Sequence variants of a minibinder against a DUF1795 domain-containing protein

The target is a DUF1795 domain-containing protein from Pseudomonadota.

Target sequence: MQYHIQEATFDLPEGSFIDRSVNVLVFGDPALPFSVVITRDYFDEGGSVEQLLREQVKALSTSGKQFKELEFGTTHLPLNAPAGAPSSGGAHNAAGAYVTYTKQGHPIHQKVVLAEMPGRRALVVTGTYAGLWKEEHVAHWASILHSLRLRA

Starting minibinder sequence: MSEKEKKLAELLEKEKILAKAHAEEFSLWESPEHQEAAKIFAEFVAMDDNKEGAAKRLKIAKEAKAKVKSEHLKISFQRVIDRLEKILAV

Modelled complex:
Amino acid sequence: MQYHIQEATFDLPEGSFIDRSVNVLVFGDPALPFSVVITRDYFDEGGSVEQLLREQVKALSTSGKQFKELEFGTTHLPLNAPAGAPSSGGAHNAAGAYVTYTKQGHPIHQKVVLAEMPGRRALVVTGTYAGLWKEEHVAHWASILHSLRLRA
Amino acid sequence: MSEKEKKLAELLEKEKILAKAHAEEFSLWESPEHQEAAKIFAEFVAMDDNKEGAAKRLKIAKEAKAKVKSEHLKISFQRVIDRLEKILAV
């Protein structure tokens, strides 16, 4: 089967791996960046986007001090999900959260969207900034979420 | 163009960028509260790009912030309120 990275493709044996690839995009001042990190995950049997994101937020809640969950809910991304078996998550195709915590004296503001992908996979998009997000960060985040499309 | 006019134009542009970004972000959320907020932010983008329009948006934003329960929405409306108050002070 053909595996795709941004620059190239190559062949792998069918069913030979778990995809734990990560994309990291860094914006602005390298000393105080806005970061967008994309990770991959897999649903448990019968799992939903809400359940998987809840598990990730729970794990994150032990990573810093003064953790606060400011938002958790369901979202509908403009993905063209392939026709097929319905997910256990109902009508929506994603879940989102907004959290804050203190790390190394900095108030970290983090937004997460977890989207259902074909093949019982999850795509997780996380934006992080050490402070309240600036206007351009909110704009970058909104643009990513609205332009996100499944590859043919 | 005067320094005052340049400052006002910059602040108005930043408020528009922020309101558009909030409208786009919250339009993705299924909850009625988020959908209503997205509509309000979208209306801000369409309103007059001047102090008179800013005064109208400020009143609407304060009322909306008072009604929402989501902390994320409260923060988002407060950011627009702060921007609008700076615009009106120019």

All structures and binding outcomes described here come from computation, not from experiment.

Trial 1 introduces L18F into helix 1 of the starting design, and the predicted effect is strongly negative. Binder Leu18 rests against Glu135 on a target helix, whereas the phenylalanine variant cannot be placed on the target with confidence. A rigid aromatic ring may be too bulky for the space that leucine occupies. The starting design remains the incumbent, the best design so far and the basis for the next trial.

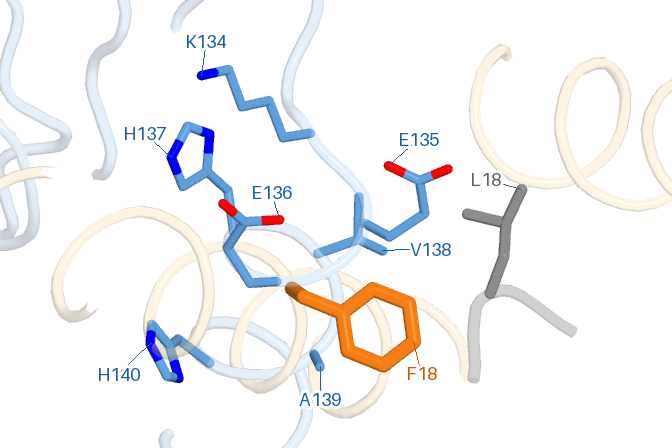
L18F overlaid on the incumbent's pose near target Glu135, Val138 and Ala139, with the old side chain in gray, the new one in orange and target residues in blue. The close-ups each come from a single predicted structure, whose polar contacts are dashed; some don't hold up in repeat predictions, and the text doesn't count them.

Trial 2 makes H72Y in helix 4, a mutation strongly disfavored by the calculation. Binder His72 lies against target Glu71, Tyr98 and Lys111, all on strands, and forms a hydrogen bond to Lys111. No reliable binding mode emerges with tyrosine. The compact imidazole, which can both donate and accept hydrogen bonds, probably suits this partly charged site better than a longer phenol does.

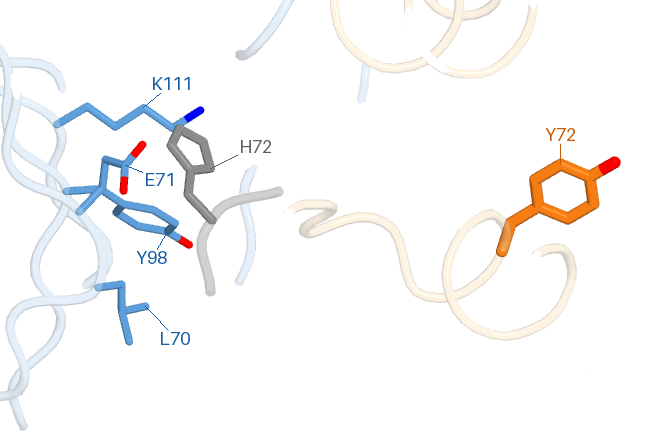
H72Y superimposed on the incumbent's pose, with target Leu70, Glu71, Tyr98 and Lys111.

In trial 3 the mutation is L18K, and its predicted effect is large and negative. Lysine could in principle pair with target Glu135, which binder Leu18 touches, but the model finds no dependable arrangement of the complex. Taken with L18F, this suggests that the position needs a moderately sized aliphatic side chain, and that a complementary charge is no substitute.

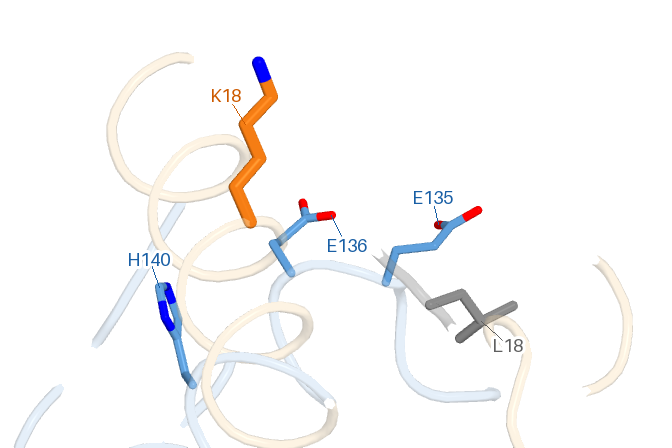
L18K laid onto the incumbent's pose beside target Glu135, Glu136 and His140.

Trial 4 places S70N in the loop before helix 4 and is favored by the calculation. Binder Ser70 forms a hydrogen bond to target Glu71, and Asn70 keeps that bond while also packing against the glutamate. The larger amide side chain appears to add contact surface without giving up the polar interaction. The S70N variant becomes the incumbent.

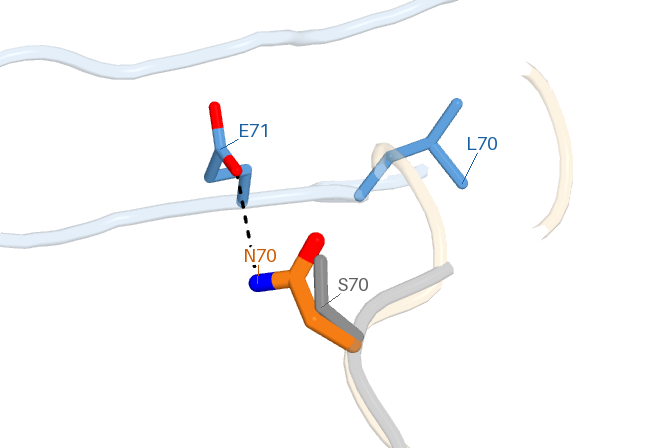
S70N with target Leu70 and Glu71.

Trial 5 tests H22F in helix 1, with a positive predicted effect. Binder His22 only grazes target Val138, while Phe22 packs against it, and a nonpolar ring is plausibly the better partner for valine's methyl groups. Elsewhere, binder Ile17 gains contact with target Glu135, and binder Glu24 loses its packing against target His146. H22F is carried forward together with S70N.

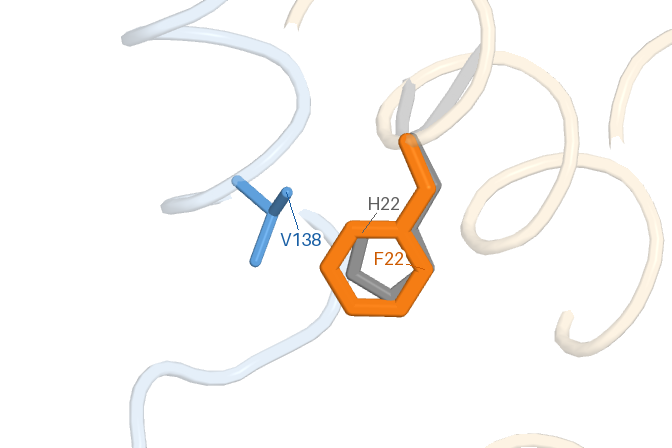
H22F beside target Val138.

Trial 6 combines K14R and E24G in helix 1, and the pair is disfavored by the calculation. Binder Lys14 hardly reaches target Glu135, whereas Arg14 forms a salt bridge with it. Binder Gly24 preserves the backbone hydrogen bond to target His146, and binder Ser27 gains a bond to the same histidine. Binder Glu30 picks up packing with target Thr75 and His92 but loses a hydrogen bond to target Thr74. That loss, or glycine's tendency to loosen a helix, may outweigh the new contacts, although neither mutation is tested alone. Neither is retained.

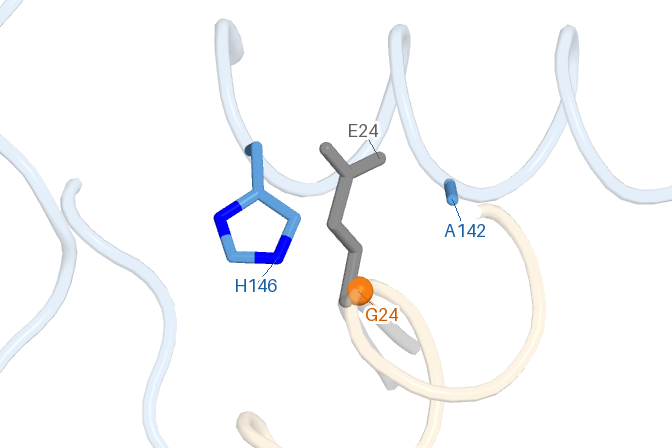
E24G with target Ala142 and His146.

Trial 7 pairs F22V with H72Y, and the predicted effect is strongly negative. Binder Val22 makes only marginal contact with target Val138, giving up the packing that Phe22 supplies. Binder Tyr72 still lies against target Glu71, Tyr98 and Lys111 and bonds to Lys111, but it lacks the hydrogen bond that His72 makes to target Glu71 in the incumbent. Binder Glu30 gains packing with target Thr75 and His92. Tyrosine is a likely contributor to the decline, given trial 2, and the shorter side chain at position 22 may add to it.

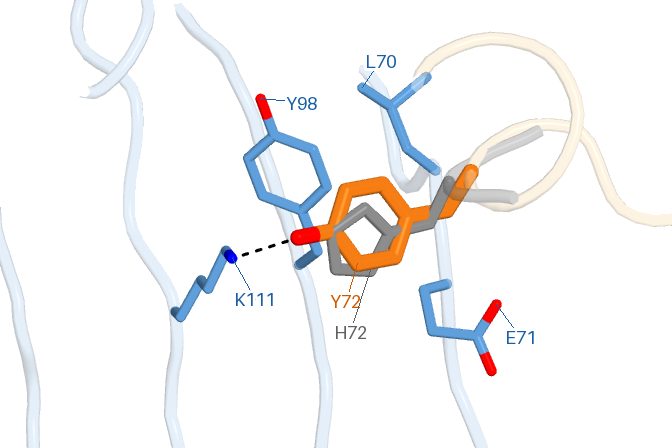
H72Y among target Leu70, Glu71, Tyr98 and Lys111.

Trial 8 introduces A21M in helix 1 and is heavily disfavored by the calculation. Binder Met21 touches the same target residues as Ala21, namely Val138 and Ala139. Binder Ile17 loses contact with target Glu135, while binder Glu30 gains contact with target Thr75 and His92. These modest changes do not readily explain so large an effect. One possibility is that the binder and target helices approach too closely here to accommodate a long side chain.

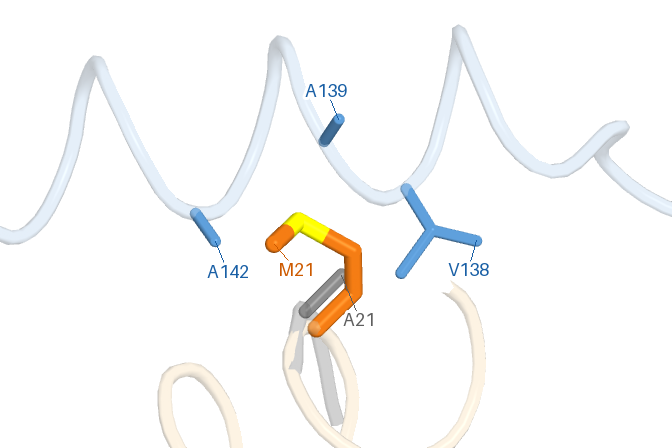
A21M facing target Val138, Ala139 and Ala142.

Trial 9 makes L28N in helix 1 and H34N in helix 2, with a large negative predicted effect. In the incumbent, binder Leu28 packs against target Leu145 and His146 and shares a main-chain hydrogen bond with target His76. Binder His34 both touches and hydrogen-bonds to target Glu71. The double mutant has no confidently modelled position on the target. Asparagine would probably replace leucine's nonpolar surface poorly and may lack histidine's reach, but the two effects cannot be separated. The incumbent is unchanged.

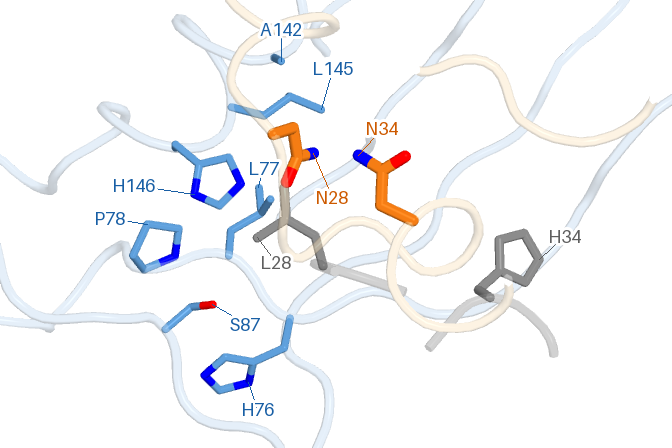
The L28N, H34N variant overlaid on the incumbent's pose, with target residues including His76, Leu77, Leu145 and His146.

For trial 10, K14T, the predicted effect is essentially neutral. Binder Thr14 packs against target Glu135, which Lys14 only brushes. The added contact brings no evident benefit, suggesting that this position contributes little to the interface. Lys14 stays.

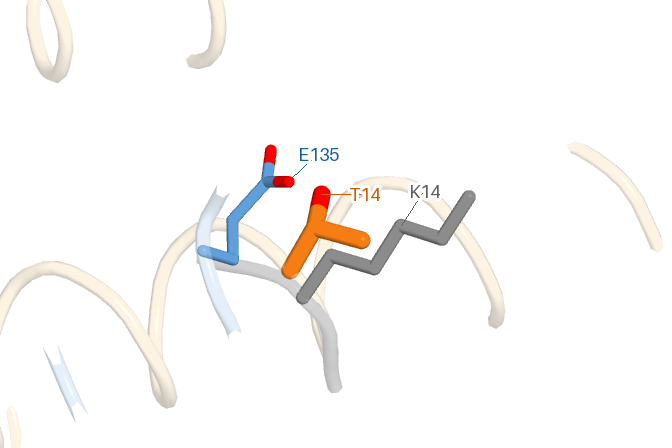
K14T next to target Glu135.

Trial 11 reverses a charge in helix 1 with E13K and is neither favored nor disfavored by the calculation. Neither side chain has a persistent contact with the target. Elsewhere, binder Glu25 and Leu28 gain packing with target Lys111 and Leu77, respectively, while binder Ile17 loses contact with target Glu135 and binder His72 loses its bond to target Lys111. These shifts may offset one another, and the mutation is not kept.

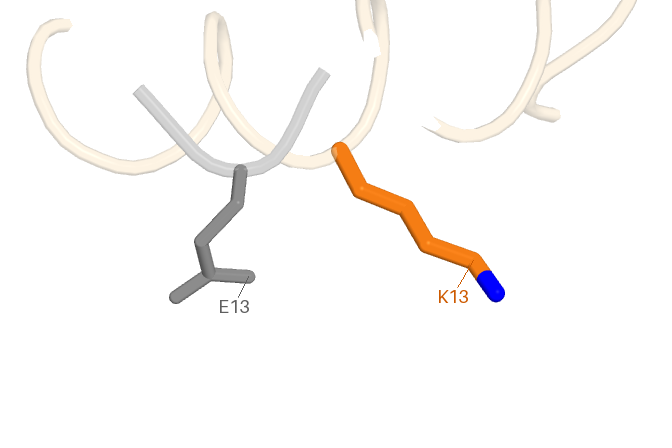
E13K, with no target residue near enough to be drawn.

Trial 12 combines A21G in helix 1 with R79Q in helix 4, and the predicted effect is positive. Binder Ala21 packs against target Val138 and Ala139, whereas Gly21 only skims target Val138 and Ala142. Binder Gln79 does what Arg79 does, resting on target Leu132 and bonding to the backbone of target Trp133. The contacts therefore do not explain the gain. Glycine may let the helices settle closer, which would agree with A21M, or a shorter, neutral hydrogen-bond donor may suit the target loop. Neither mutation can be credited alone, and both join the incumbent.

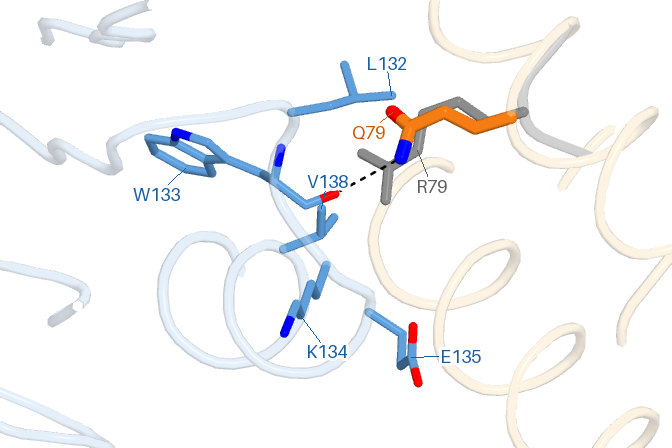
R79Q with target Leu132, Trp133, Lys134, Glu135 and Val138.

Trial 13 tests E24H, which has a neutral predicted effect. Binder His24 retains the backbone hydrogen bond to target His146, and binder Ser27 gains a bond to that residue. A main-chain interaction needs no particular side chain, which may explain the tolerance. Glycine also keeps this bond in trial 6, so the cost there presumably arises elsewhere. Glu24 is retained.

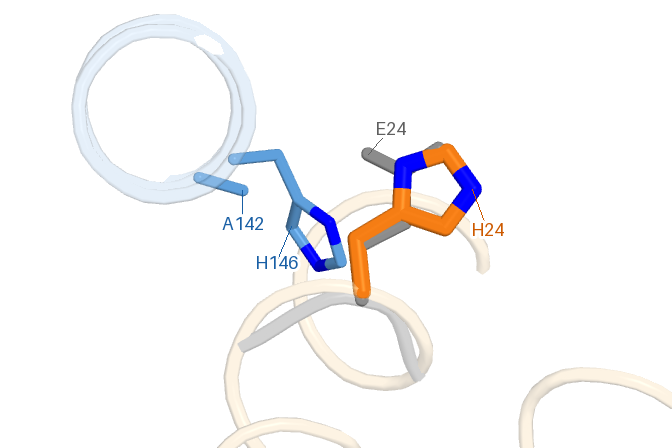
E24H near target Ala142 and His146.

Trial 14 joins the reversion N70S to R83M in helix 4, and the calculation favors the variant about as much as the incumbent. Binder Ser70 keeps the hydrogen bond to target Glu71 but not the packing, and that glutamate also loses its packing with binder His34 and its bond to binder His72. Binder Met83 scarcely contacts target Glu135, with which Arg83 forms a salt bridge. The neutral result is not explained by these losses. Methionine may compensate in some unseen way, or asparagine may matter less in this background. Neither mutation is adopted.

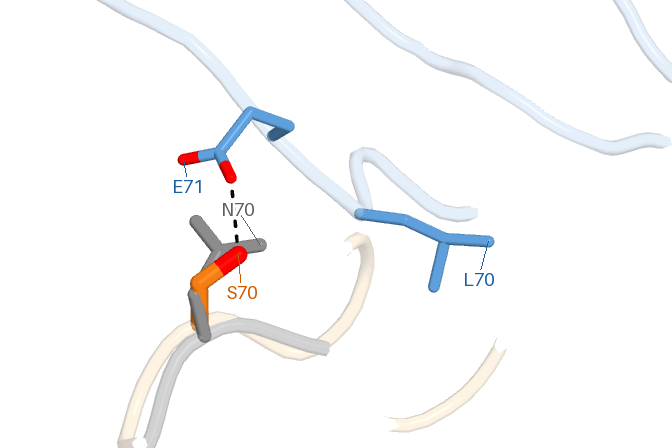
N70S with target Leu70 and Glu71.

Trial 15 makes E71D in helix 4 of the binder, with no appreciable predicted effect. Binder Glu71 and its replacement Asp71 both lie against target Leu70. The shorter acid preserves the charge and the contact, so side-chain length seems to matter little here. The incumbent stands.

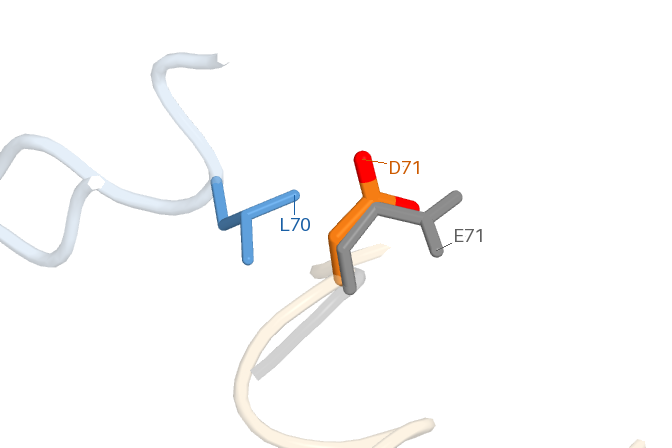
Binder mutation E71D beside target Leu70.

Trial 16 places E30T in the loop after helix 1, and the predicted effect is neutral. Binder Glu30 pairs its main chain with that of target Thr74, makes a further hydrogen bond to it, and packs against target Thr74 and His76. Binder Thr30 keeps this bonding, adds a bond to the Thr74 backbone, and touches target Thr75 in place of His76. The shared main-chain pairing may matter more than either side chain. Glu30 remains.

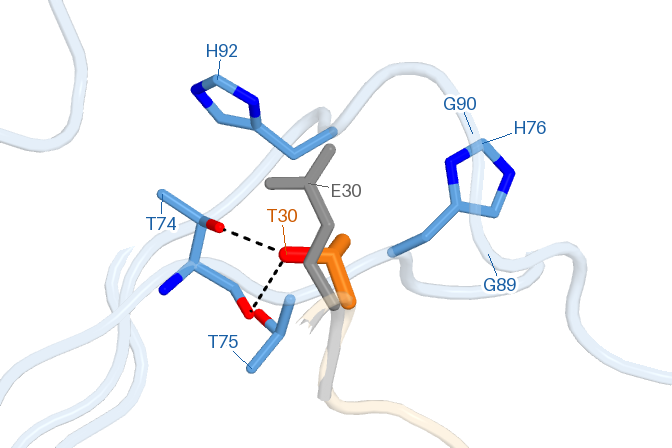
E30T with target residues including Thr74, Thr75, His76 and His92.

The best design overall is the incumbent from trial 12, which carries A21G, H22F, S70N and R79Q. It is strongly favored by the calculation over the starting design, and its interface is predicted with confidence.

Final sequence: MSEKEKKLAELLEKEKILAKGFAEEFSLWESPEHQEAAKIFAEFVAMDDNKEGAAKRLKIAKEAKAKVKNEHLKISFQQVIDRLEKILAV

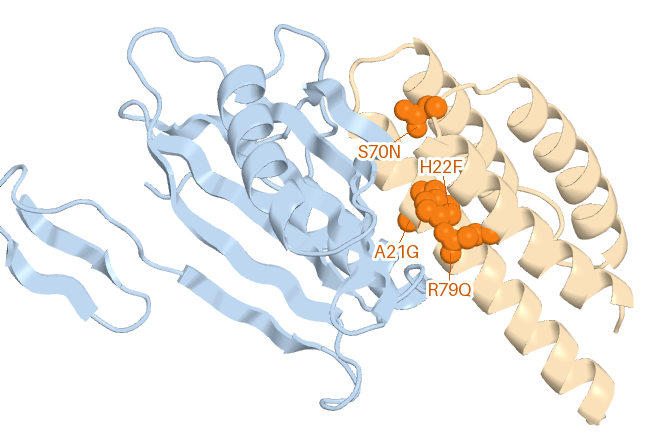
The whole final complex, with the target in pale blue, the binder in pale orange and the side chains that differ from the start as orange spheres.

The predictions favor a binder whose first helix fits closely against target Glu135 and Val138, with leucine at binder position 18, a very small residue at 21 and phenylalanine at 22. On the target's strands they favor compact polar side chains, with binder His34, Asn70 and His72 all bonding to target Glu71, and His72 also reaching target Tyr98 and Lys111. Binder Leu28 supplies nonpolar packing against target Leu145 and His146, and binder Gln79 bonds to the backbone of target Trp133, although positions 28, 34 and 79 are varied only in paired mutations. The modelled interface also includes main-chain bonds from binder positions 24, 28 and 30, a salt bridge from binder Glu25 to target Lys111, and binder Trp29 lying across the target's strands. Glu25 and Trp29 are not tested by mutation.

Binder positions 13, 14, 24, 30 and 71 tolerate the single mutations tried, and extra contacts there bring no predicted gain. The calculation argues against phenylalanine or lysine at 18, methionine at 21 and tyrosine at 72, and against combining L28N with H34N or K14R with E24G.